# Reshaping a nanobody against bacterial thioredoxin

The target is a bacterial thioredoxin: MIELTKENFEQEVHQSKGVTFVDFWSDGCVPCKQLMPDVHAMAERHAGKAKFCSFNIDGARRVAMKEQVLGLPTMLIYIDGERKDSVTGSDLTINQIEEMVKKYI

The starting nanobody, numbered sequentially along its chain: QWQLVESGGGLVQAGGSLRLSCTASGFTLEDFDAGWYRQTAGNEREWVAFIEDSDYADYADSVKGRFTISRDNAKNTVYLQMNSLKPEDTAVYYCAAFPLPGGGLDGYWGQGTPVTVSS

In silico complex, binder last:
Amino acid sequence: MIELTKENFEQEVHQSKGVTFVDFWSDGCVPCKQLMPDVHAMAERHAGKAKFCSFNIDGARRVAMKEQVLGLPTMLIYIDGERKDSVTGSDLTINQIEEMVKKYI
Amino acid sequence: QWQLVESGGGLVQAGGSLRLSCTASGFTLEDFDAGWYRQTAGNEREWVAFIEDSDYADYADSVKGRFTISRDNAKNTVYLQMNSLKPEDTAVYYCAAFPLPGGGLDGYWGQGTPVTVSS
Repeated sequence: MIELTKENFEQEVHQSKGVTFVDFWSDGCVPCKQLMPDVHAMAERHAGKAKFCSFNIDGARRVAMKEQVLGLPTMLIYIDGERKDSVTGSDLTINQIEEMVKKYI
Repeated sequence: QWQLVESGGGLVQAGGSLRLSCTASGFTLEDFDAGWYRQTAGNEREWVAFIEDSDYADYADSVKGRFTISRDNAKNTVYLQMNSLKPEDTAVYYCAAFPLPGGGLDGYWGQGTPVTVSS
């Protein structure tokens, strides 16, 4: 997965064509870290069908807020740089995440 | 112990202005990032404005140019100046403060102050 930073977020997400998936997480988010192995495995299963990114929001909170991410974990789908879909919640499962991704790939 | 208290909400006609205040007690707001959020009936809460401890400010596109966030550390208070108000700005407005440096979106939230903009 591509590691996003506050410096590359605009270029890698908003200026990208096609399907882009972003995993928003933080060091203090236990559910985020519990999902991470499964999210990486899902990204490998669909490699080449979408751009899979992760974004640690520590030190970059304002970027997450501009994307209207209000809680973690949150996964967003962008199409041609525009936000199209999201799933969120502390009880979020990998099945819910992958079901969302499959709608667009 | 810790508290965020919003004030300054109310009823205003379209085109009018309001200034919201958010005062912290039990902690020093200077050490936190802070923001304003709003929620309309039946919808999710949305981010409106953000101010970093450095006083760098940023805004949602829907309010940019009309709203200004500012901070007075001596009063332990963050403000939202809302100008050129529209009926779609009608919402309950919430103040939030987020710890530095740990990041995340788990923060302190106020109880909200309602704003109604009549046409």

All structures and binding effects here are computed, and none has been tested in the lab.

## The surface around target R61, R62 and M65

The first design makes the swap F98E in the binder's CDR3 loop, where F98 rests against target R61 and M65. Predicted affinity falls, so the starting sequence remains the parent, the best design so far. The variant has no reliable modeled pose, but a charge beside the nonpolar M65 is a plausible cost.

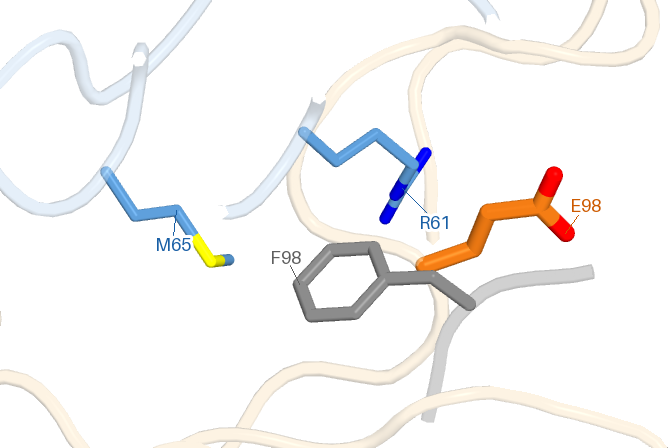
F98E beside target R61 and M65, with the old side chain gray, the new one orange and target residues blue. The close-ups each come from a single predicted structure, whose polar contacts are dashed; a bond that most other predictions lack is treated as absent in the text.

Consider D33W+L105N. Binder D33, in CDR1, forms a salt bridge with target R61, while binder L105, in CDR3, touches target I57, R61 and V69 through L72. The pair is predicted to improve binding and becomes the parent.

The binder shifts its pose. W33 lies against target R61, R62 and M65, and N105 meets target C29 and makes a backbone-to-backbone hydrogen bond with target L72. In the binder's framework, Y37 and R45 gain hydrogen bonds to target M65 and Q68 respectively, while W47 lets go of both. The broad tryptophan ring probably suits the long arginine and methionine side chains, though neither swap can take the credit alone.

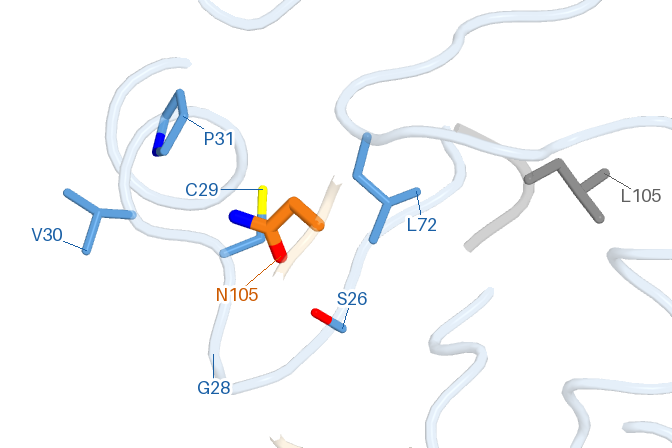
L105N near target C29, P31 and L72, with the old binder laid onto the new pose.

E52D+D106I changes binder E52, which forms a salt bridge with target R62, and binder D106, which grazes target L70 and G71. Following these swaps, the target is expected to be bound far worse than by the parent. No dependable pose emerges to explain this, although the shorter aspartate may struggle to reach R62.

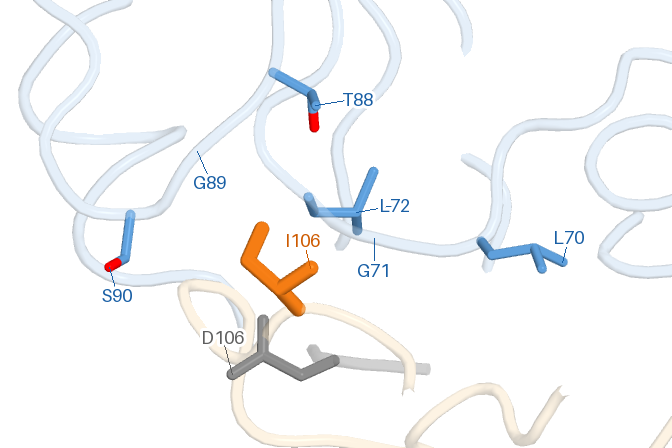
D106I near target L70, G71, L72 and S90.

Y56F removes the hydroxyl from a binder CDR2 ring that leans on target R62. With this swap present, the predicted hold stays about the same, and the parent keeps Y56. Phenylalanine makes the same contact, suggesting that the hydroxyl adds little.

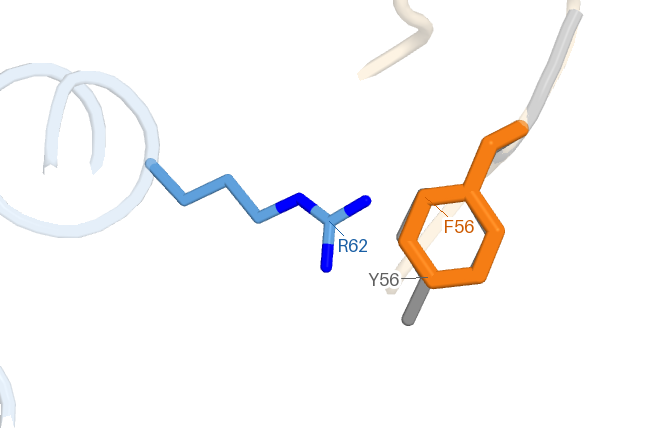
Y56F beside target R62.

Next comes W33Y+Y56R, where binder W33 covers target R61, R62 and M65 and binder Y56 also touches R62. The pair weakens predicted affinity and is dropped. Y33 reaches R61 and M65 but misses R62, and R56 finds no lasting partner. Less packing on R62 could be responsible, as could a new positive charge near it.

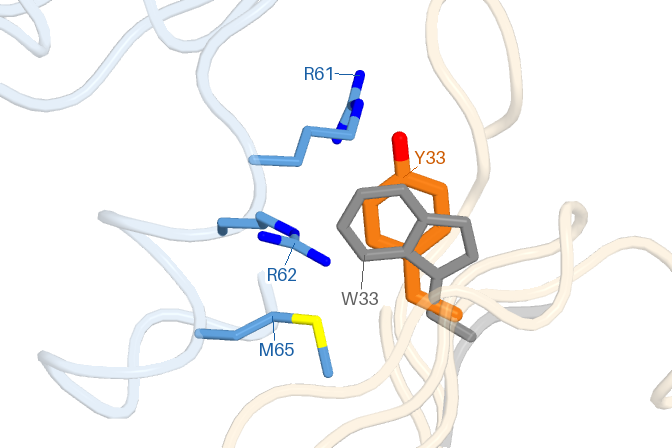
W33Y beside target R61, R62 and M65.

## The patch around target M65 and L70

F98V+L100S trims two binder CDR3 residues: F98, now against target M65, V69 and L70, and L100, which only brushes target R61. The prediction suggests better binding, making this the new parent. V98 still touches M65 and L70, while S100 has no consistent contact. A smaller residue at 98 may fit more comfortably, but this design cannot separate the two swaps.

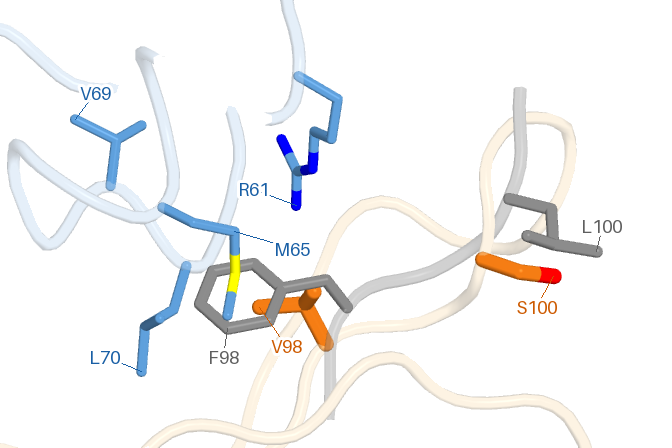
F98V+L100S with target R61, M65, V69 and L70.

F50N+A96M replaces binder F50, which lies across target R62, M65 and K66, and binder A96, which touches target L70. Predicted affinity drops far below that of the parent, which stays. Without a trustworthy pose the cause is uncertain: losing an aromatic surface and crowding L70 are both candidates.

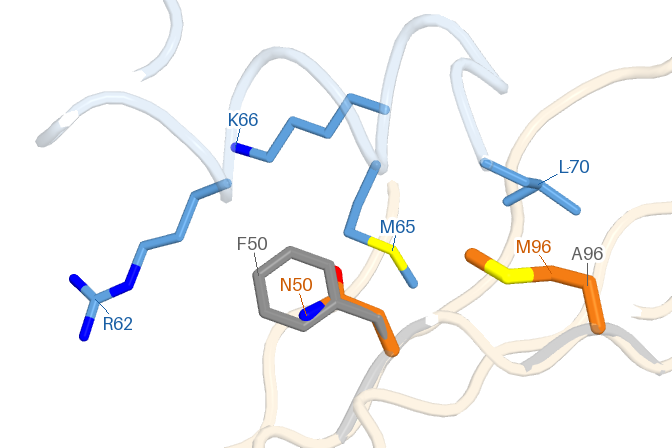
F50N+A96M laid onto the parent's pose, with target R62, M65, K66 and L70.

Take E52Q+V98D, which alters binder E52, the salt-bridge partner of target R62, and binder V98, seated against target M65 and L70. Modeled binding is much worse, and neither swap is kept. Q52 hardly reaches R62, and D98 retains only L70. Binder A96 also loses target L70, and binder N105 loses its packing and hydrogen bond with target L72. The pair likely removes a charge where it is useful and adds one where the surface is greasy.

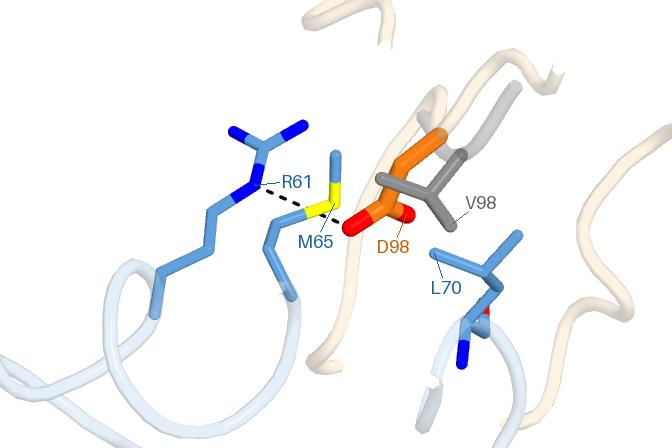
V98D beside target R61, M65 and L70.

A96W+N105M enlarges binder A96, next to target L70, and replaces binder N105, which touches target L72 and bonds to its backbone. After these swaps, the target is predicted to be bound far less well, so the parent stands. W96 contacts target M65 instead of L70, M105 settles among target I57, R61, A64, M65, G71 and L72, and binder V98 loses its packing. The backbone bond to L72 is gone too, suggesting that CDR3 rearranges at a cost the new contacts do not repay.

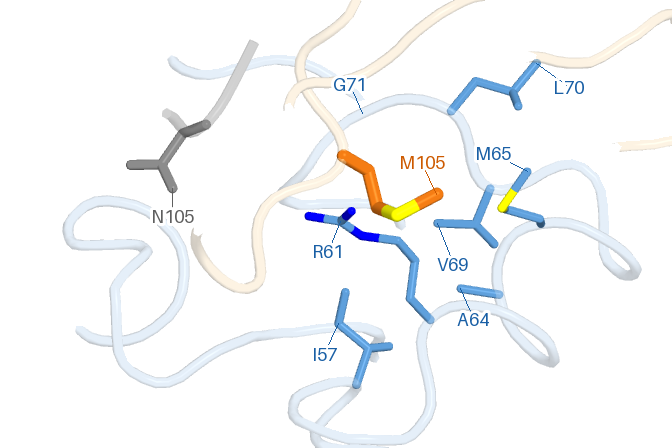
N105M near target I57, R61, A64 and M65, with the old binder laid onto the new pose.

G35V+G107P replaces two binder glycines: G35 skims target M65, and G107 shares a backbone hydrogen bond with target L70. With both swaps in place, the binder's hold is expected to loosen sharply, so the glycines stay. V35 presses on M65 and P107 on L70, but binder A96 and N105 lose their contacts with target L70 and L72 respectively. The backbone bond at 107 also disappears, perhaps because proline has no amide hydrogen and restricts the loop's shape.

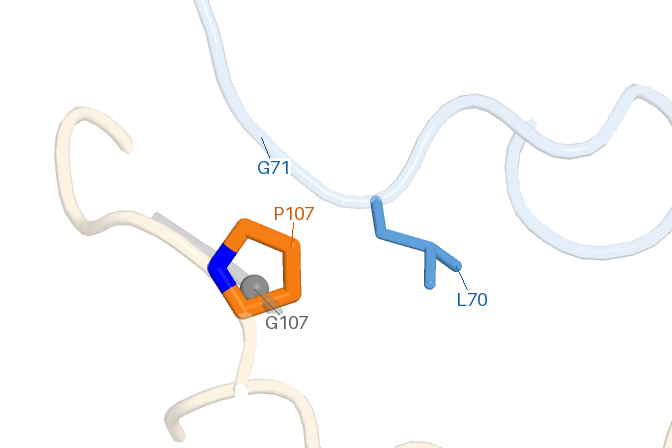
G107P beside target L70 and G71.

V98I adds one carbon to the binder valine touching target M65 and L70. This weakens predicted affinity, and the parent is unchanged. Isoleucine touches the same residues, so the contacts alone do not explain the loss. Space here may simply be tight.

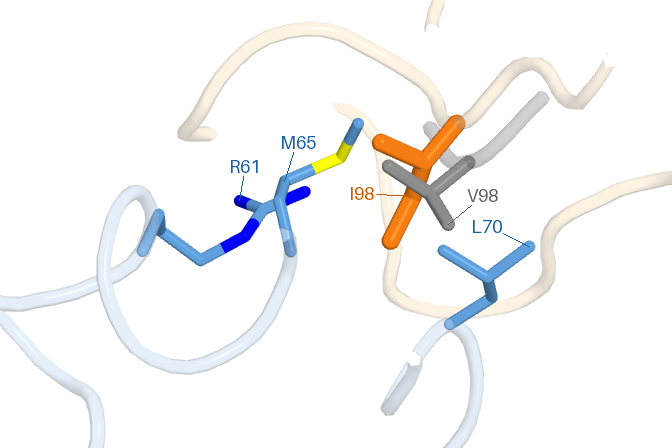
V98I beside target R61, M65 and L70.

V98A takes two carbons from that same valine against target M65 and L70. The calculation points to better binding, and A98 joins the parent. Alanine touches only L70, and binder G107 loses its backbone bond to that residue, so no added contact accounts for the gain. Relief of crowding would fit the predicted order of alanine, then valine, then isoleucine.

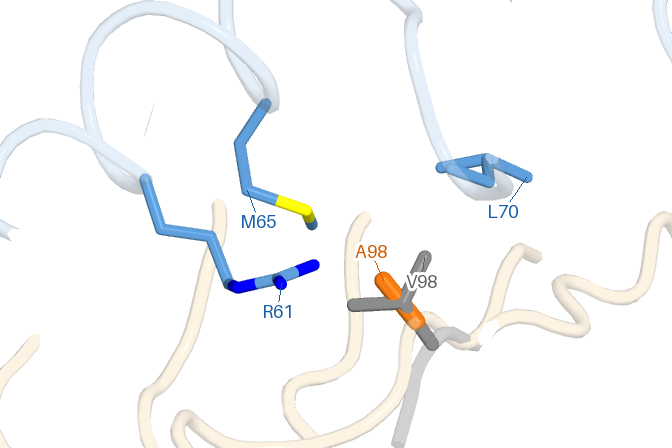
V98A beside target R61, M65 and L70.

A96M+Y108M puts methionines at binder A96, which sits against target L70, and binder Y108, which only just reaches it. Computed affinity is far lower than the parent's, and the pair is set aside. M96 touches target M65 as well as L70, M108 makes no stable contact, and binder R45 loses packing and a hydrogen bond with target Q68. Each design that enlarges position 96 fares badly, which suggests limited room, though each also carries a second swap.

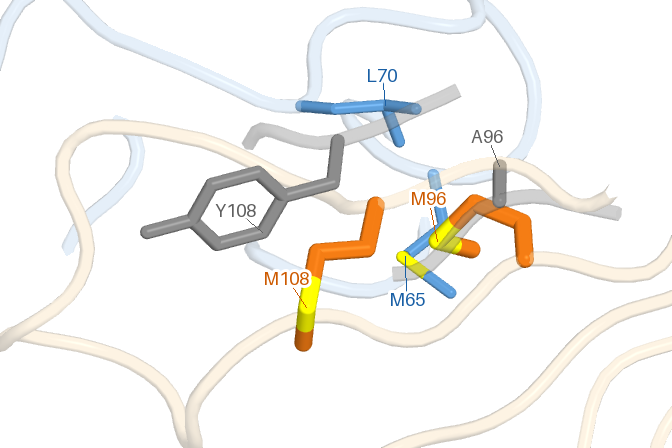
A96M+Y108M with target M65 and L70.

## The target's helix face and neighboring loops

Now consider W33F+A34N. Binder W33 spans target R61, R62 and M65, and its neighbor A34 lightly touches M65. The pair is predicted to worsen binding and is not carried forward. F33 keeps R61 and M65 but loses R62, while N34 remains at the margin. Tyrosine misses R62 in the same way, hinting that tryptophan's larger ring matters, although neither replacement is tried alone.

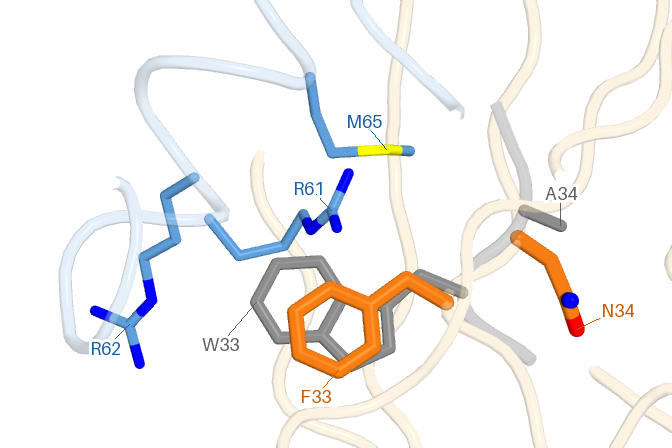
W33F+A34N with target R61, R62 and M65.

F50W enlarges the binder CDR2 ring that covers target R62, M65 and K66. Following this swap, the target is expected to be bound much more weakly, so F50 stays. W50 contacts target M65 and L70, giving up R62 and K66. Binder W47 and Y37 gain packing, but binder W33 loses target R62 and binder R45 loses a hydrogen bond to target Q68. The bigger ring seems to unsettle the contacts around it.

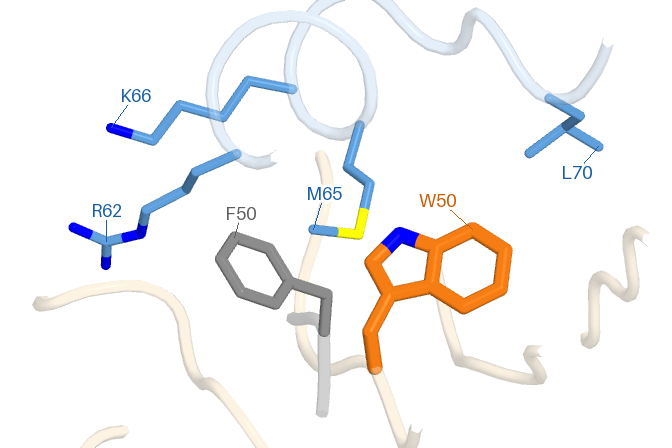
F50W among target R62, M65, K66 and L70.

D58E+N105L changes binder D58, in a salt bridge with target K66, and binder N105, which touches target C29 and L72 and bonds to the L72 backbone. With these swaps present, the predicted hold tightens, and the design becomes the parent. E58 keeps the salt bridge, while L105 keeps the asparagine's contacts and adds target P31. Leucine, now in a different setting from the one it had at the start, may suit this nonpolar patch. The longer reach of glutamate could also contribute.

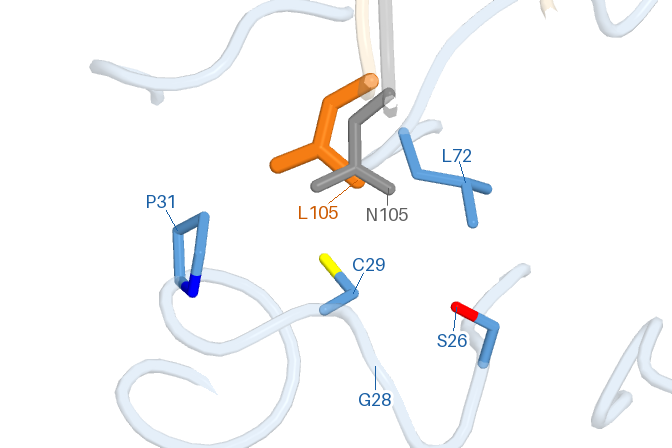
N105L near target C29, P31 and L72.

W33D+A98I replaces binder W33, spread over target R61, R62 and M65, and binder A98, beside target L70. The pair greatly weakens predicted affinity, leaving the parent in place. D33 forms a salt bridge with R61 and touches M65, and I98 reaches M65 and L70. However, binder A96 loses target L70 and binder L105 loses target C29. The salt bridge apparently cannot offset the combination of a lost ring and extra bulk at 98.

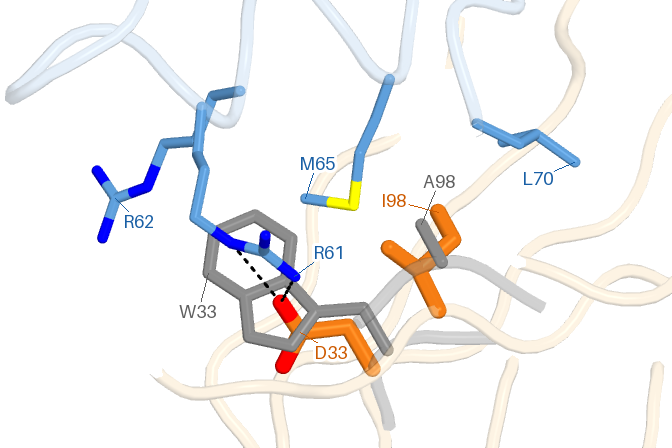
W33D+A98I with target R61, R62, M65 and L70.

## The whole interface

The best design carries D33W+D58E+F98A+L100S relative to the start, with leucine back at 105. It is predicted to bind far better than the starting nanobody, and its interface is modeled with confidence.

Its sequence is: QWQLVESGGGLVQAGGSLRLSCTASGFTLEDFWAGWYRQTAGNEREWVAFIEDSDYAEYADSVKGRFTISRDNAKNTVYLQMNSLKPEDTAVYYCAAAPSPGGGLDGYWGQGTPVTVSS

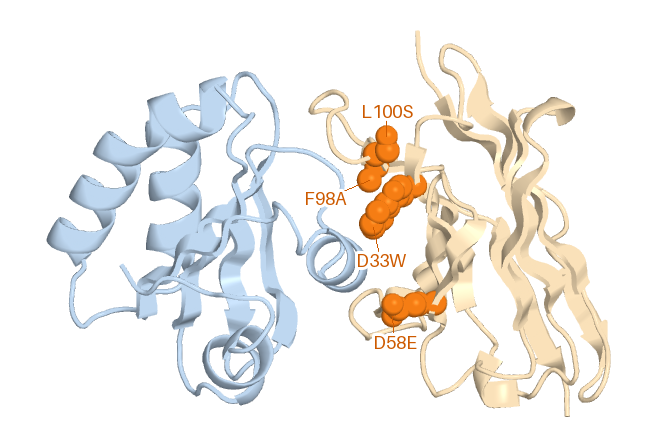
The final complex, with the target pale blue, the binder pale orange and side chains that differ from the start as orange spheres.

Against the target helix bearing R61, R62, M65 and K66, the predictions favor aromatic rings of the right size: tryptophan at binder position 33, phenylalanine at 50, and either tyrosine or phenylalanine at 56. They also favor acids placed to meet the helix's positive charges, with binder E52 facing target R62 and binder E58 facing target K66.

Beside target L70, small and nonpolar is preferred, with alanine at binder positions 96 and 98. The evidence is firmer at 98, where single swaps isolate the effect. In the best model, binder L105 fits against target C29, P31 and L72 and bonds to the L72 backbone, while binder framework residues Y37, R45 and W109 gather around target Q68.

The predictions argue against bulk at binder positions 96 and 98, an acid at 98 and tryptophan at 50. On the weaker evidence of paired swaps, they also discourage shrinking W33, shortening or neutralizing E52, and replacing the binder's glycines at 35 and 107 with valine and proline.